# Mutating a minibinder against a Vairimorpha ceranae pyrimidine 5-nucleotidase

The binder covered a mixed surface of helices and loops on pyrimidine 5-nucleotidase from Vairimorpha ceranae, with exposed hydrophobic side chains lying between groups of polar and charged ones. Every structure and binding effect described here was computed, and none was measured.

Target sequence: MPEVKKSVKYVTLHSENIEKYKTIISPLNDDYLFLFDIDETLFQFEKEFNKAEIASWKEVFYNLQKQTSETRSFHEILMSCPMWGGGFYRAFEITAKKADDLRGFFDYKKYISKDELLKKTLDSLSCRKWCFTNGLKCRAEAILQCLGIEECFEGIICIDDNEMGTRGKPFDFAYNFVESLFKITKKDKIYFFDDNKNNVEKGNTFNWNTFLIDEKTNLVQLLDYLKEKLNLEVER

Starting binder, 74 residues: MEFYFEDDDEFVFYAHNHLDFLVNDDDVDPELKEIAKPLLEIIQRNYYDLSPEGREKVRQKFQAIMRAVISQNS

Structure prediction before any mutation:
Amino acid sequence: MPEVKKSVKYVTLHSENIEKYKTIISPLNDDYLFLFDIDETLFQFEKEFNKAEIASWKEVFYNLQKQTSETRSFHEILMSCPMWGGGFYRAFEITAKKADDLRGFFDYKKYISKDELLKKTLDSLSCRKWCFTNGLKCRAEAILQCLGIEECFEGIICIDDNEMGTRGKPFDFAYNFVESLFKITKKDKIYFFDDNKNNVEKGNTFNWNTFLIDEKTNLVQLLDYLKEKLNLEVER
Amino acid sequence: MEFYFEDDDEFVFYAHNHLDFLVNDDDVDPELKEIAKPLLEIIQRNYYDLSPEGREKVRQKFQAIMRAVISQNS
Repeated sequence: MPEVKKSVKYVTLHSENIEKYKTIISPLNDDYLFLFDIDETLFQFEKEFNKAEIASWKEVFYNLQKQTSETRSFHEILMSCPMWGGGFYRAFEITAKKADDLRGFFDYKKYISKDELLKKTLDSLSCRKWCFTNGLKCRAEAILQCLGIEECFEGIICIDDNEMGTRGKPFDFAYNFVESLFKITKKDKIYFFDDNKNNVEKGNTFNWNTFLIDEKTNLVQLLDYLKEKLNLEVER
Repeated sequence: MEFYFEDDDEFVFYAHNHLDFLVNDDDVDPELKEIAKPLLEIIQRNYYDLSPEGREKVRQKFQAIMRAVISQNS
């Protein structure tokens, strides 16, 4: 029989998805779970990437503004809602999906290259691997595909912005969501990697093993260390 | 323009997102970005260590920066 390739799951941070995925995602039990933030964790931002991404949203904004009677500035719209993208959705009466489709011209490949060493490192770990991001589903997908590591993960926990006020990291809800999704009974099996101190400290309060990633961190070396320490070698 | 935040987690989540955008936005006044950068650092690393009075001061600074950014192009 042909080898069945594991499908990567994109699971958005909504309580109804716990029930939806209850029978699809296996309980963790005694397995290790490695949870990875994406931004500034799986890759470090190039300075021009941030500027280009912001410029792409401004282009979407100005094109929408031209088609309406909206006179508020980009910053006024963006800041009209505590949720970053929510101002766009309210002002132009569009969905998060529509706003993302309008930004389809943005070329992530210009700024993000395949990371073959990271891919090899992730594939060498015999634990369960998930991403845990406050980013949009479509953005997470594009970045992981550019890095060439999407298929290293069983799934991606992300945000879809269809419901303003989504409680990402560091809200307790996000961490409770993970524990419910995997039916966690042993919190010390969770290894969480994130560049944001508030996210890491919240994970500590949930008794996860947490790792603060910064520009001085060699993630490959850290993962190789943990692989040896926890005996997570992939069997040949 | 002012945002009401029900609790500290809501404030930290939204303030981090807005400030991170602002410090990387070439259309924001460089002087405002220089004020925003240390505030972003506090929000990312130290906010929960602050007294209630310190947290309120941080929130007021955040609101002032947001107002200034909006008014710079009005």

At one side of the site, the target's Lys51, Lys58 and His75 met an acidic loop following the binder's first helix. In the middle, the target's Leu78, Met79, Met83, Trp84 and Phe171 offered nonpolar surface, mostly to the first and third helices. At the other side, the target's Asn196, Lys197 and Asn198 met the first and second helices.

Each step mutated the best design so far, called the reference, and was compared with it.

## Step 1: Glu10Asp + Val28Tyr

With Glu10Asp + Val28Tyr applied, binding was predicted to weaken, so the starting design remained the reference. In the binder's first helix, Glu10 had rested against the target's Phe171, while the shorter Asp only grazed that ring and nearby Arg167. In the loop, Tyr28 lay more fully against the target's His75 than Val had. However, the binder's Leu22 and Met1 lost the target's Met79 and Ser80, and the lost packing may have outweighed new salt bridges elsewhere.

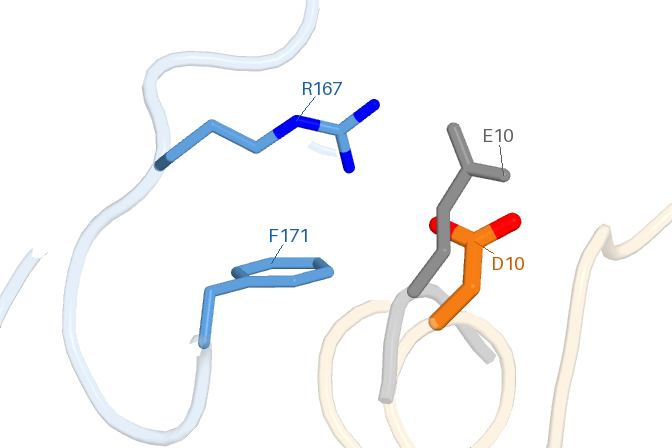
Glu10Asp beside the target's Arg167 and Phe171, with the old side chain gray, the new one orange and target residues blue. Here and below, any dashes link polar atoms that lie close in one sampled model; the discussion ignores those that don't recur across predictions.

## Step 2: Val12Phe + Asp25Glu

For Val12Phe + Asp25Glu, expected binding was far weaker than the reference's. The binder's Val12, in the first helix, had touched the target's Asn198. Its Asp25 had formed a salt bridge with the target's Lys58 and a hydrogen bond to His75. Both replacements were larger and might have disturbed a close fit, but the variant could not be placed reliably on the target, so its contacts were unknown.

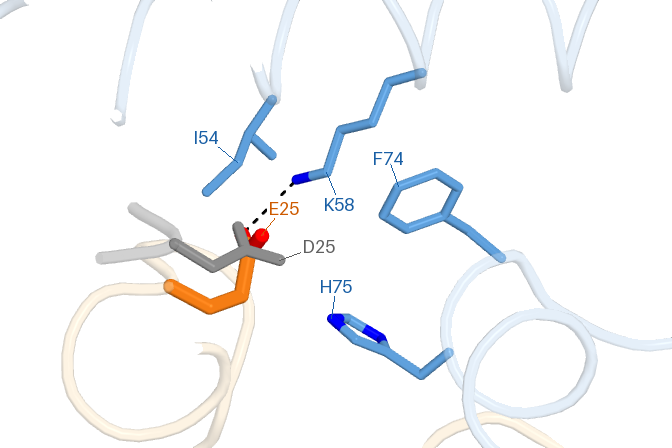
Asp25Glu with the target's Ile54, Lys58, Phe74 and His75.

## Step 3: Arg45Leu + Ile70Phe

The Arg45Leu + Ile70Phe variant underperformed the reference in predicted binding. In the binder's second helix, Leu45 kept the backbone hydrogen bond to the target's Lys197 but lost the packing that the long Arg had supplied. In the third helix, Phe70 met the same target residues as Ile, Glu76 and Met79, so its extra bulk found no new partner.

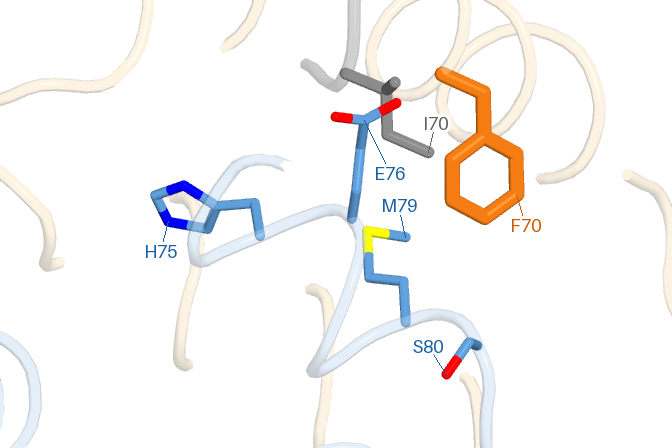
Ile70Phe with the target's His75, Glu76, Met79 and Ser80.

## Step 4: Leu22Glu + Asp27Glu

Leu22Glu + Asp27Glu was a probable impairment to binding. The binder's Glu22 stayed against the target's Met79 and added a hydrogen bond to His75, while Glu27 kept the salt bridge to the target's Lys58 and also lay along its side chain. These contacts did not explain the decline. One possibility was the cost of placing a carboxylate, which prefers water, where Leu had covered methionine.

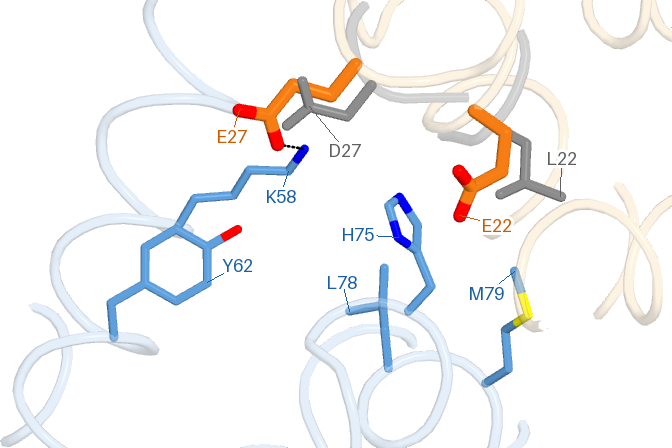
Leu22Glu and Asp27Glu with the target's Lys58, Tyr62, His75, Leu78 and Met79.

## Step 5: Val12Ala + Arg45Leu

In the model, Val12Ala + Arg45Leu disfavored binding. The small Ala12 hardly reached the target's Asn198, which Val had covered. Leu45 again held only the backbone hydrogen bond to the target's Lys197. Both positions thus gave up side-chain contact, a likely cost that a new salt bridge from the binder's Asp49 to that lysine apparently did not repay.

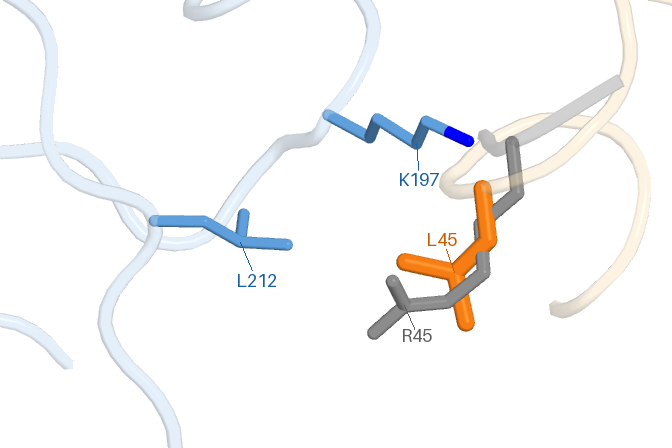
Arg45Leu with the target's Lys197 and Leu212.

## Step 6: Val28Tyr + Ile70His

Carrying Val28Tyr + Ile70His, the binder was impaired in predicted binding. Tyr28 lay against the target's His75 and hydrogen-bonded to it. His70 gained a hydrogen bond to the target's Glu76 but lost Ile's contact with Met79, from which the binder's Leu22 also withdrew. Exposed hydrogen bonds compete with water, so they may have been a poor exchange for covering the methionine.

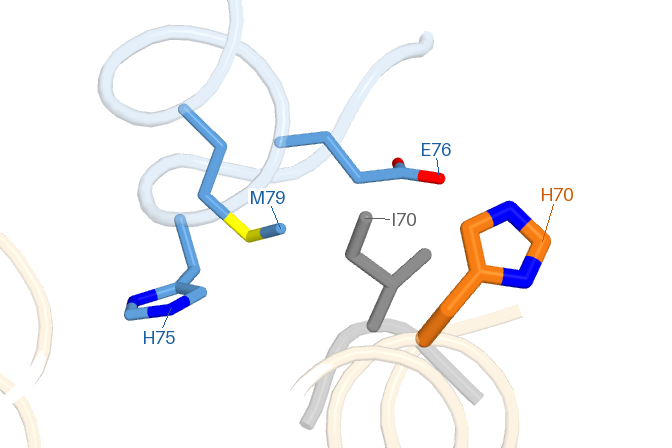
Ile70His with the target's His75, Glu76 and Met79.

## Step 7: Val12Asp + Ile43Gly

When Val12Asp + Ile43Gly was applied, modelled binding weakened. Asp12 stayed against the target's Asn198 and added a hydrogen bond to it. Gly43, in the binder's second helix, kept the backbone hydrogen bond to the same residue. Neither site lost its partner, so the cause may have been less visible: partly burying a charge is costly, and glycine tends to destabilize helices.

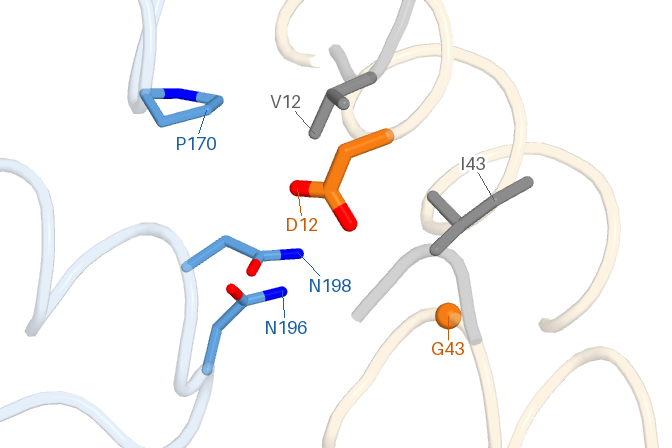
Val12Asp and Ile43Gly with the target's Pro170, Asn196 and Asn198.

## Step 8: Asn24Ala + Ile43Val

For Asn24Ala + Ile43Val, binding was expected to be stronger than the reference's, and this variant became the new reference. At the end of the binder's first helix, Ala24 touched the target's Asn50 as Asn had. Val43 retained the backbone hydrogen bond to the target's Asn198. Elsewhere, the binder's Phe13 reached the target's Gly168, while its His16 lost a hydrogen bond to the target's Asn196. The contacts gave no clear reason for the gain. Alanine's preference for helices could have helped, but neither mutation was tested alone.

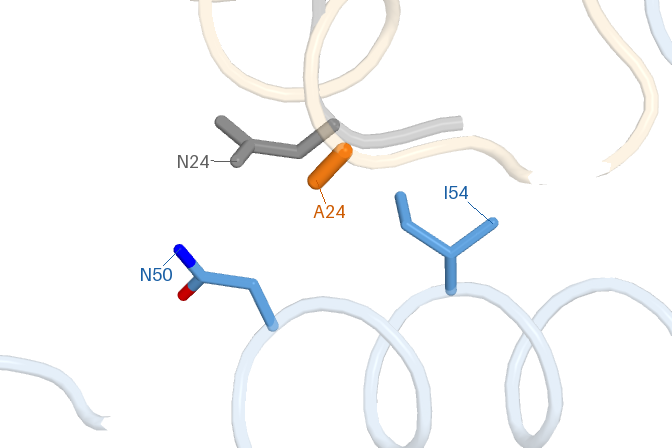
Asn24Ala with the target's Asn50 and Ile54.

## Step 9: Ala24Asn + Asp27Arg

The Ala24Asn + Asp27Arg variant fell far short of the reference in predicted binding. No dependable bound arrangement emerged. Asn24 gave up Ala's small nonpolar side chain beside the target's Asn50, but the starting design had tolerated it. Suspicion therefore fell more on Arg27, which put a positive charge where Asp had paired with the target's positive Lys58.

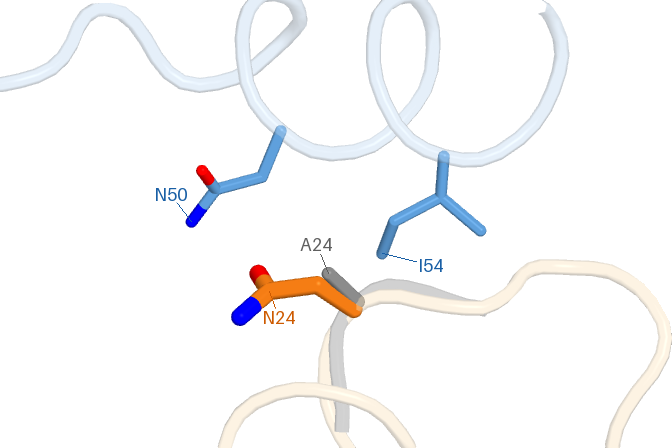
Ala24Asn with the target's Asn50 and Ile54.

## Step 10: Val12Trp + Asn73Gln

Val12Trp + Asn73Gln was a probable severe impairment to binding. Trp12 extended beyond Val's partner, the target's Asn198, to Pro170 and Asn196. In the binder's third helix, Gln73 reached the target's Ser73 and His75, where Asn had made no lasting contact. Yet the binder's His18 lost a hydrogen bond to the backbone of the target's Pro82, and its Phe13 and Tyr14 changed partners. The large indole may have pushed the first helix into a poorer fit.

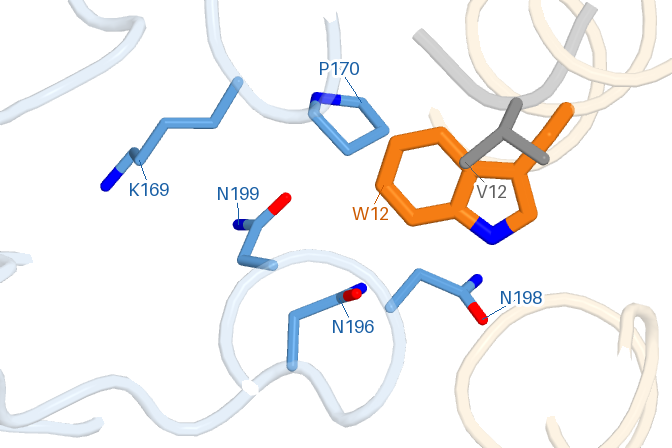
Val12Trp with the target's Lys169, Pro170, Asn196, Asn198 and Asn199.

## Step 11: Phe21Ala + Asp25Val

Phe21Ala + Asp25Val strongly disfavored binding in the model. The binder's Phe21, in the first helix, had touched the target's Ile54 and Trp84, and Ala kept only Trp84. Val25 lay against the target's Ile54 and His75, but could form neither Asp's salt bridge to Lys58 nor its hydrogen bond to His75. Either the missing ring or the missing carboxylate could have been responsible.

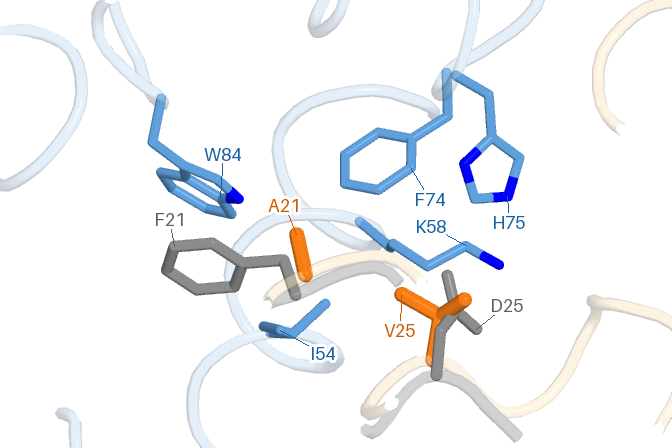
Asp25Val and Phe21Ala with the target's Ile54, Lys58, Phe74, His75 and Trp84.

## Step 12: Asn17Phe + Gln44His

Carrying Asn17Phe + Gln44His, the binder was essentially unchanged in predicted binding, and the reference was kept. In the first helix, Phe17 settled against the target's Trp84 and Asn134, where Asn had only brushed Trp84. In the second, His44 kept the backbone bond to the target's Asn198, hydrogen-bonded to Asp195 and touched Asn196. It also made a backbone bond to the target's Lys197, while the binder's Arg45 lost its own. The larger footprint brought no evident benefit.

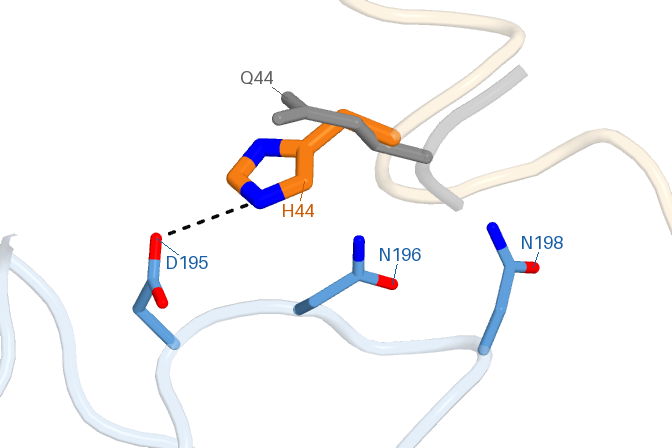
Gln44His with the target's Asp195, Asn196 and Asn198.

## Step 13: Gln44Lys + Asn73Glu

With Gln44Lys + Asn73Glu applied, predicted binding stayed about level, and the reference again stood. Lys44 formed a salt bridge with the target's Asp195 and backbone hydrogen bonds with Lys197 and Asn198. Glu73 hydrogen-bonded to the target's Ser73 and His75, which Asn had not steadily reached. These pairings were chemically suitable, but perhaps gained little more than they cost in displaced water.

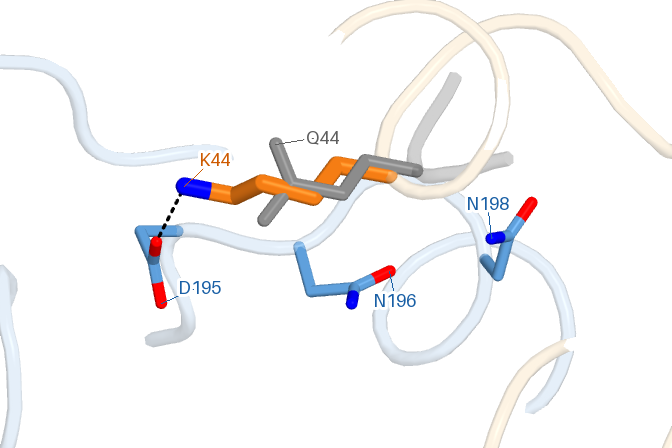
Gln44Lys with the target's Asp195, Asn196 and Asn198.

## Step 14: Gln44His + Val69Phe

For Gln44His + Val69Phe, expected binding was much weaker than the reference's. His44 again engaged the target's Asp195 and Asn196. In the binder's third helix, Phe69 met the same target residues as Val, His75 and Met79, while the binder's His18 lost the target's Trp84. Since His44 had been part of a neutral pair in step 12, the likelier cause was Phe69, which may have crowded a space suited to valine.

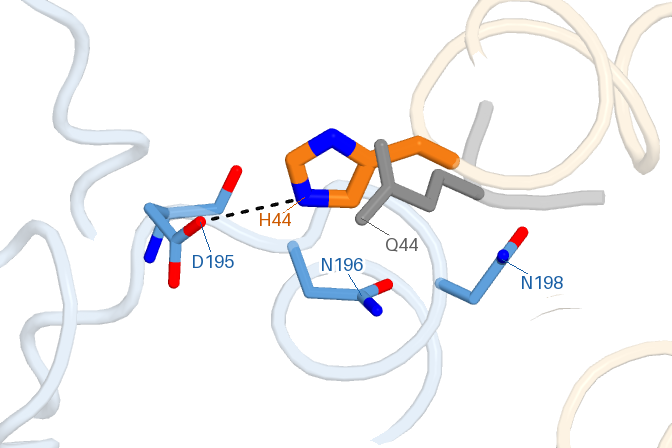
Gln44His with the target's Asp195, Asn196 and Asn198.

## Step 15: Asp9Ala + Asp25Gln

The Asp9Ala + Asp25Gln variant trailed the reference in computed binding. In the binder's first helix, Ala9 lost Asp's salt bridge to the target's Lys202 and most of its contact with Phe171. Gln25 hydrogen-bonded to the target's Lys58 and His75 but offered the lysine no opposite charge. The binder shifted on the target, and its Val12 left the target's Asn198, suggesting that one or both acids had helped hold it in place.

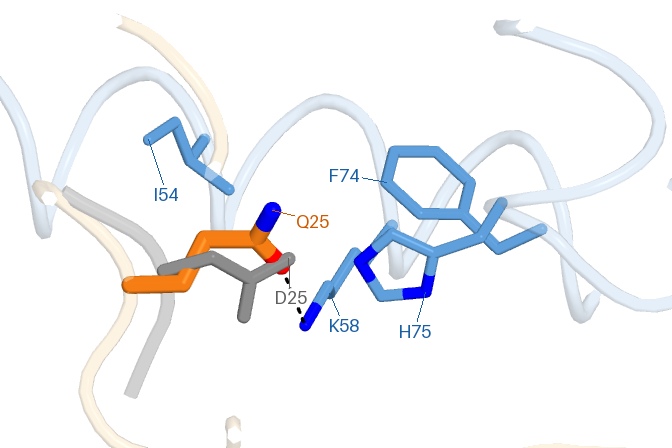
Asp25Gln with the target's Ile54, Lys58, Phe74 and His75.

## Step 16: Phe21Ala + Tyr48Pro

Phe21Ala + Tyr48Pro was a probable large improvement in binding, and it became the reference. Ala21 only skimmed the target's Ile54, His75 and Leu78, giving up Phe's closer packing. In the binder's second helix, Tyr48 had touched only the target's Asn198, whereas the compact Pro also nestled against Lys197 and Glu201. The binder's His16 regained its hydrogen bond to the target's Asn196, and its Tyr14 bonded to the backbone of the target's Met79.

Removing the two aromatic rings may have let the binder seat better, though their separate effects were unknown. The presence of Ala21 here also pointed to Asp25Val as the likelier liability in step 11.

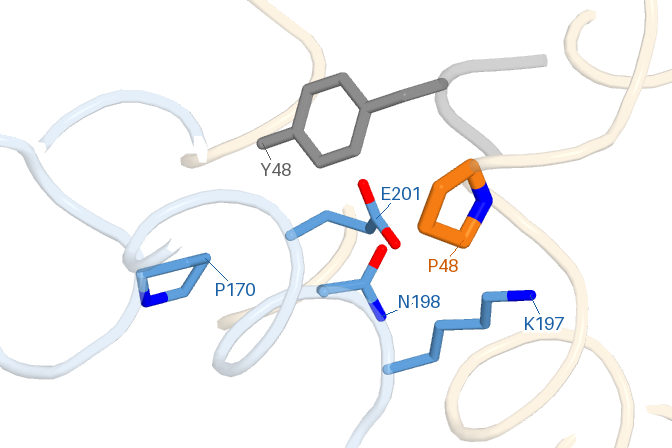
Tyr48Pro with the target's Pro170, Lys197, Asn198 and Glu201.

## Step 17: Glu10Phe + Pro48Tyr

Glu10Phe + Pro48Tyr heavily disfavored predicted binding, and the reference was retained. Phe10 kept Glu's contact with the target's Phe171 and added Pro82. Tyr48 again touched only the target's Asn198, giving up Lys197 and Glu201, while the binder's Asp9 and Val12 both lost the target's Pro170. This was consistent with Pro48 supporting a better fit, although Phe10 could also have caused the decline.

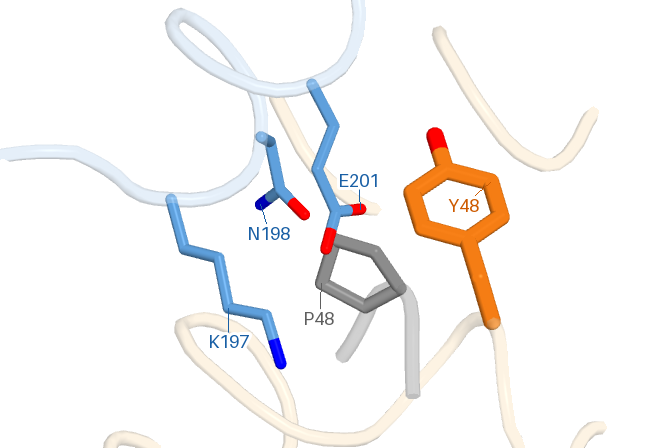
Pro48Tyr with the target's Lys197, Asn198 and Glu201.

## The resulting design

The best design came from step 16 and carried Phe21Ala + Asn24Ala + Ile43Val + Tyr48Pro. Its interface was modelled with confidence, and its predicted binding was far better than the starting design's.

Final binder: MEFYFEDDDEFVFYAHNHLDALVADDDVDPELKEIAKPLLEIVQRNYPDLSPEGREKVRQKFQAIMRAVISQNS

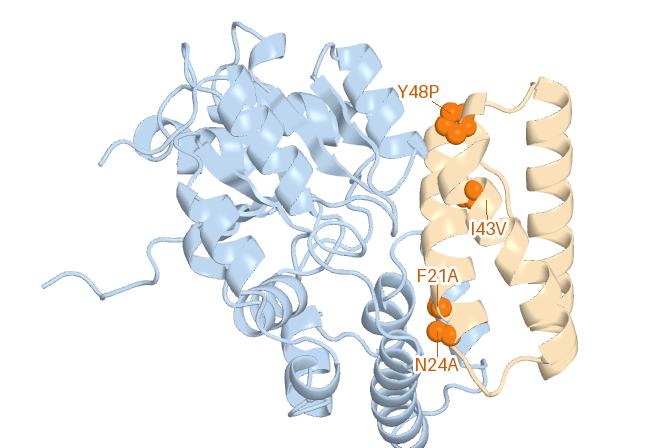
The whole final complex, with the target pale blue, the binder pale orange and the side chains that differ from the start as orange spheres.

## What this target wants from a binder

The predictions favored acidic side chains facing the target's lysines. The binder's Asp25 and Asp27 paired with the target's Lys58, and its Asp26, Asp9 and Asp49 with the target's Lys51, Lys202 and Lys197, respectively. Every variant that replaced Asp25 fared worse, even the one with Glu.

Around the target's Met79, the favored design used nonpolar side chains at binder positions Phe3, Met66, Val69 and Ile70. Along the first helix, Glu10 and Phe13 covered the target's Phe171, while Tyr14, Asn17 and His18 hydrogen-bonded to the backbone of the target's Met79, Pro82 and Cys81, respectively.

Near the target's Asn198, the predictions favored compact side chains, with Val at binder positions 12 and 43 and Pro at 48. Hydrogen bonds came from the binder's His16 and its backbone at 43 and 44, and its Arg45 formed a salt bridge with the target's Asp214. Position 44 appeared tolerant of different polar residues, and alanine sufficed at 21 and 24.

The predictions argued against aromatic bulk at binder positions 12 and 69, a positive charge at 27, Leu at 45 and polar replacements beside the target's Met79. Because mutations came in pairs, each of these preferences remained an inference. Overall, the favored design combined matched charges with smaller side chains, and added contacts often brought no predicted gain.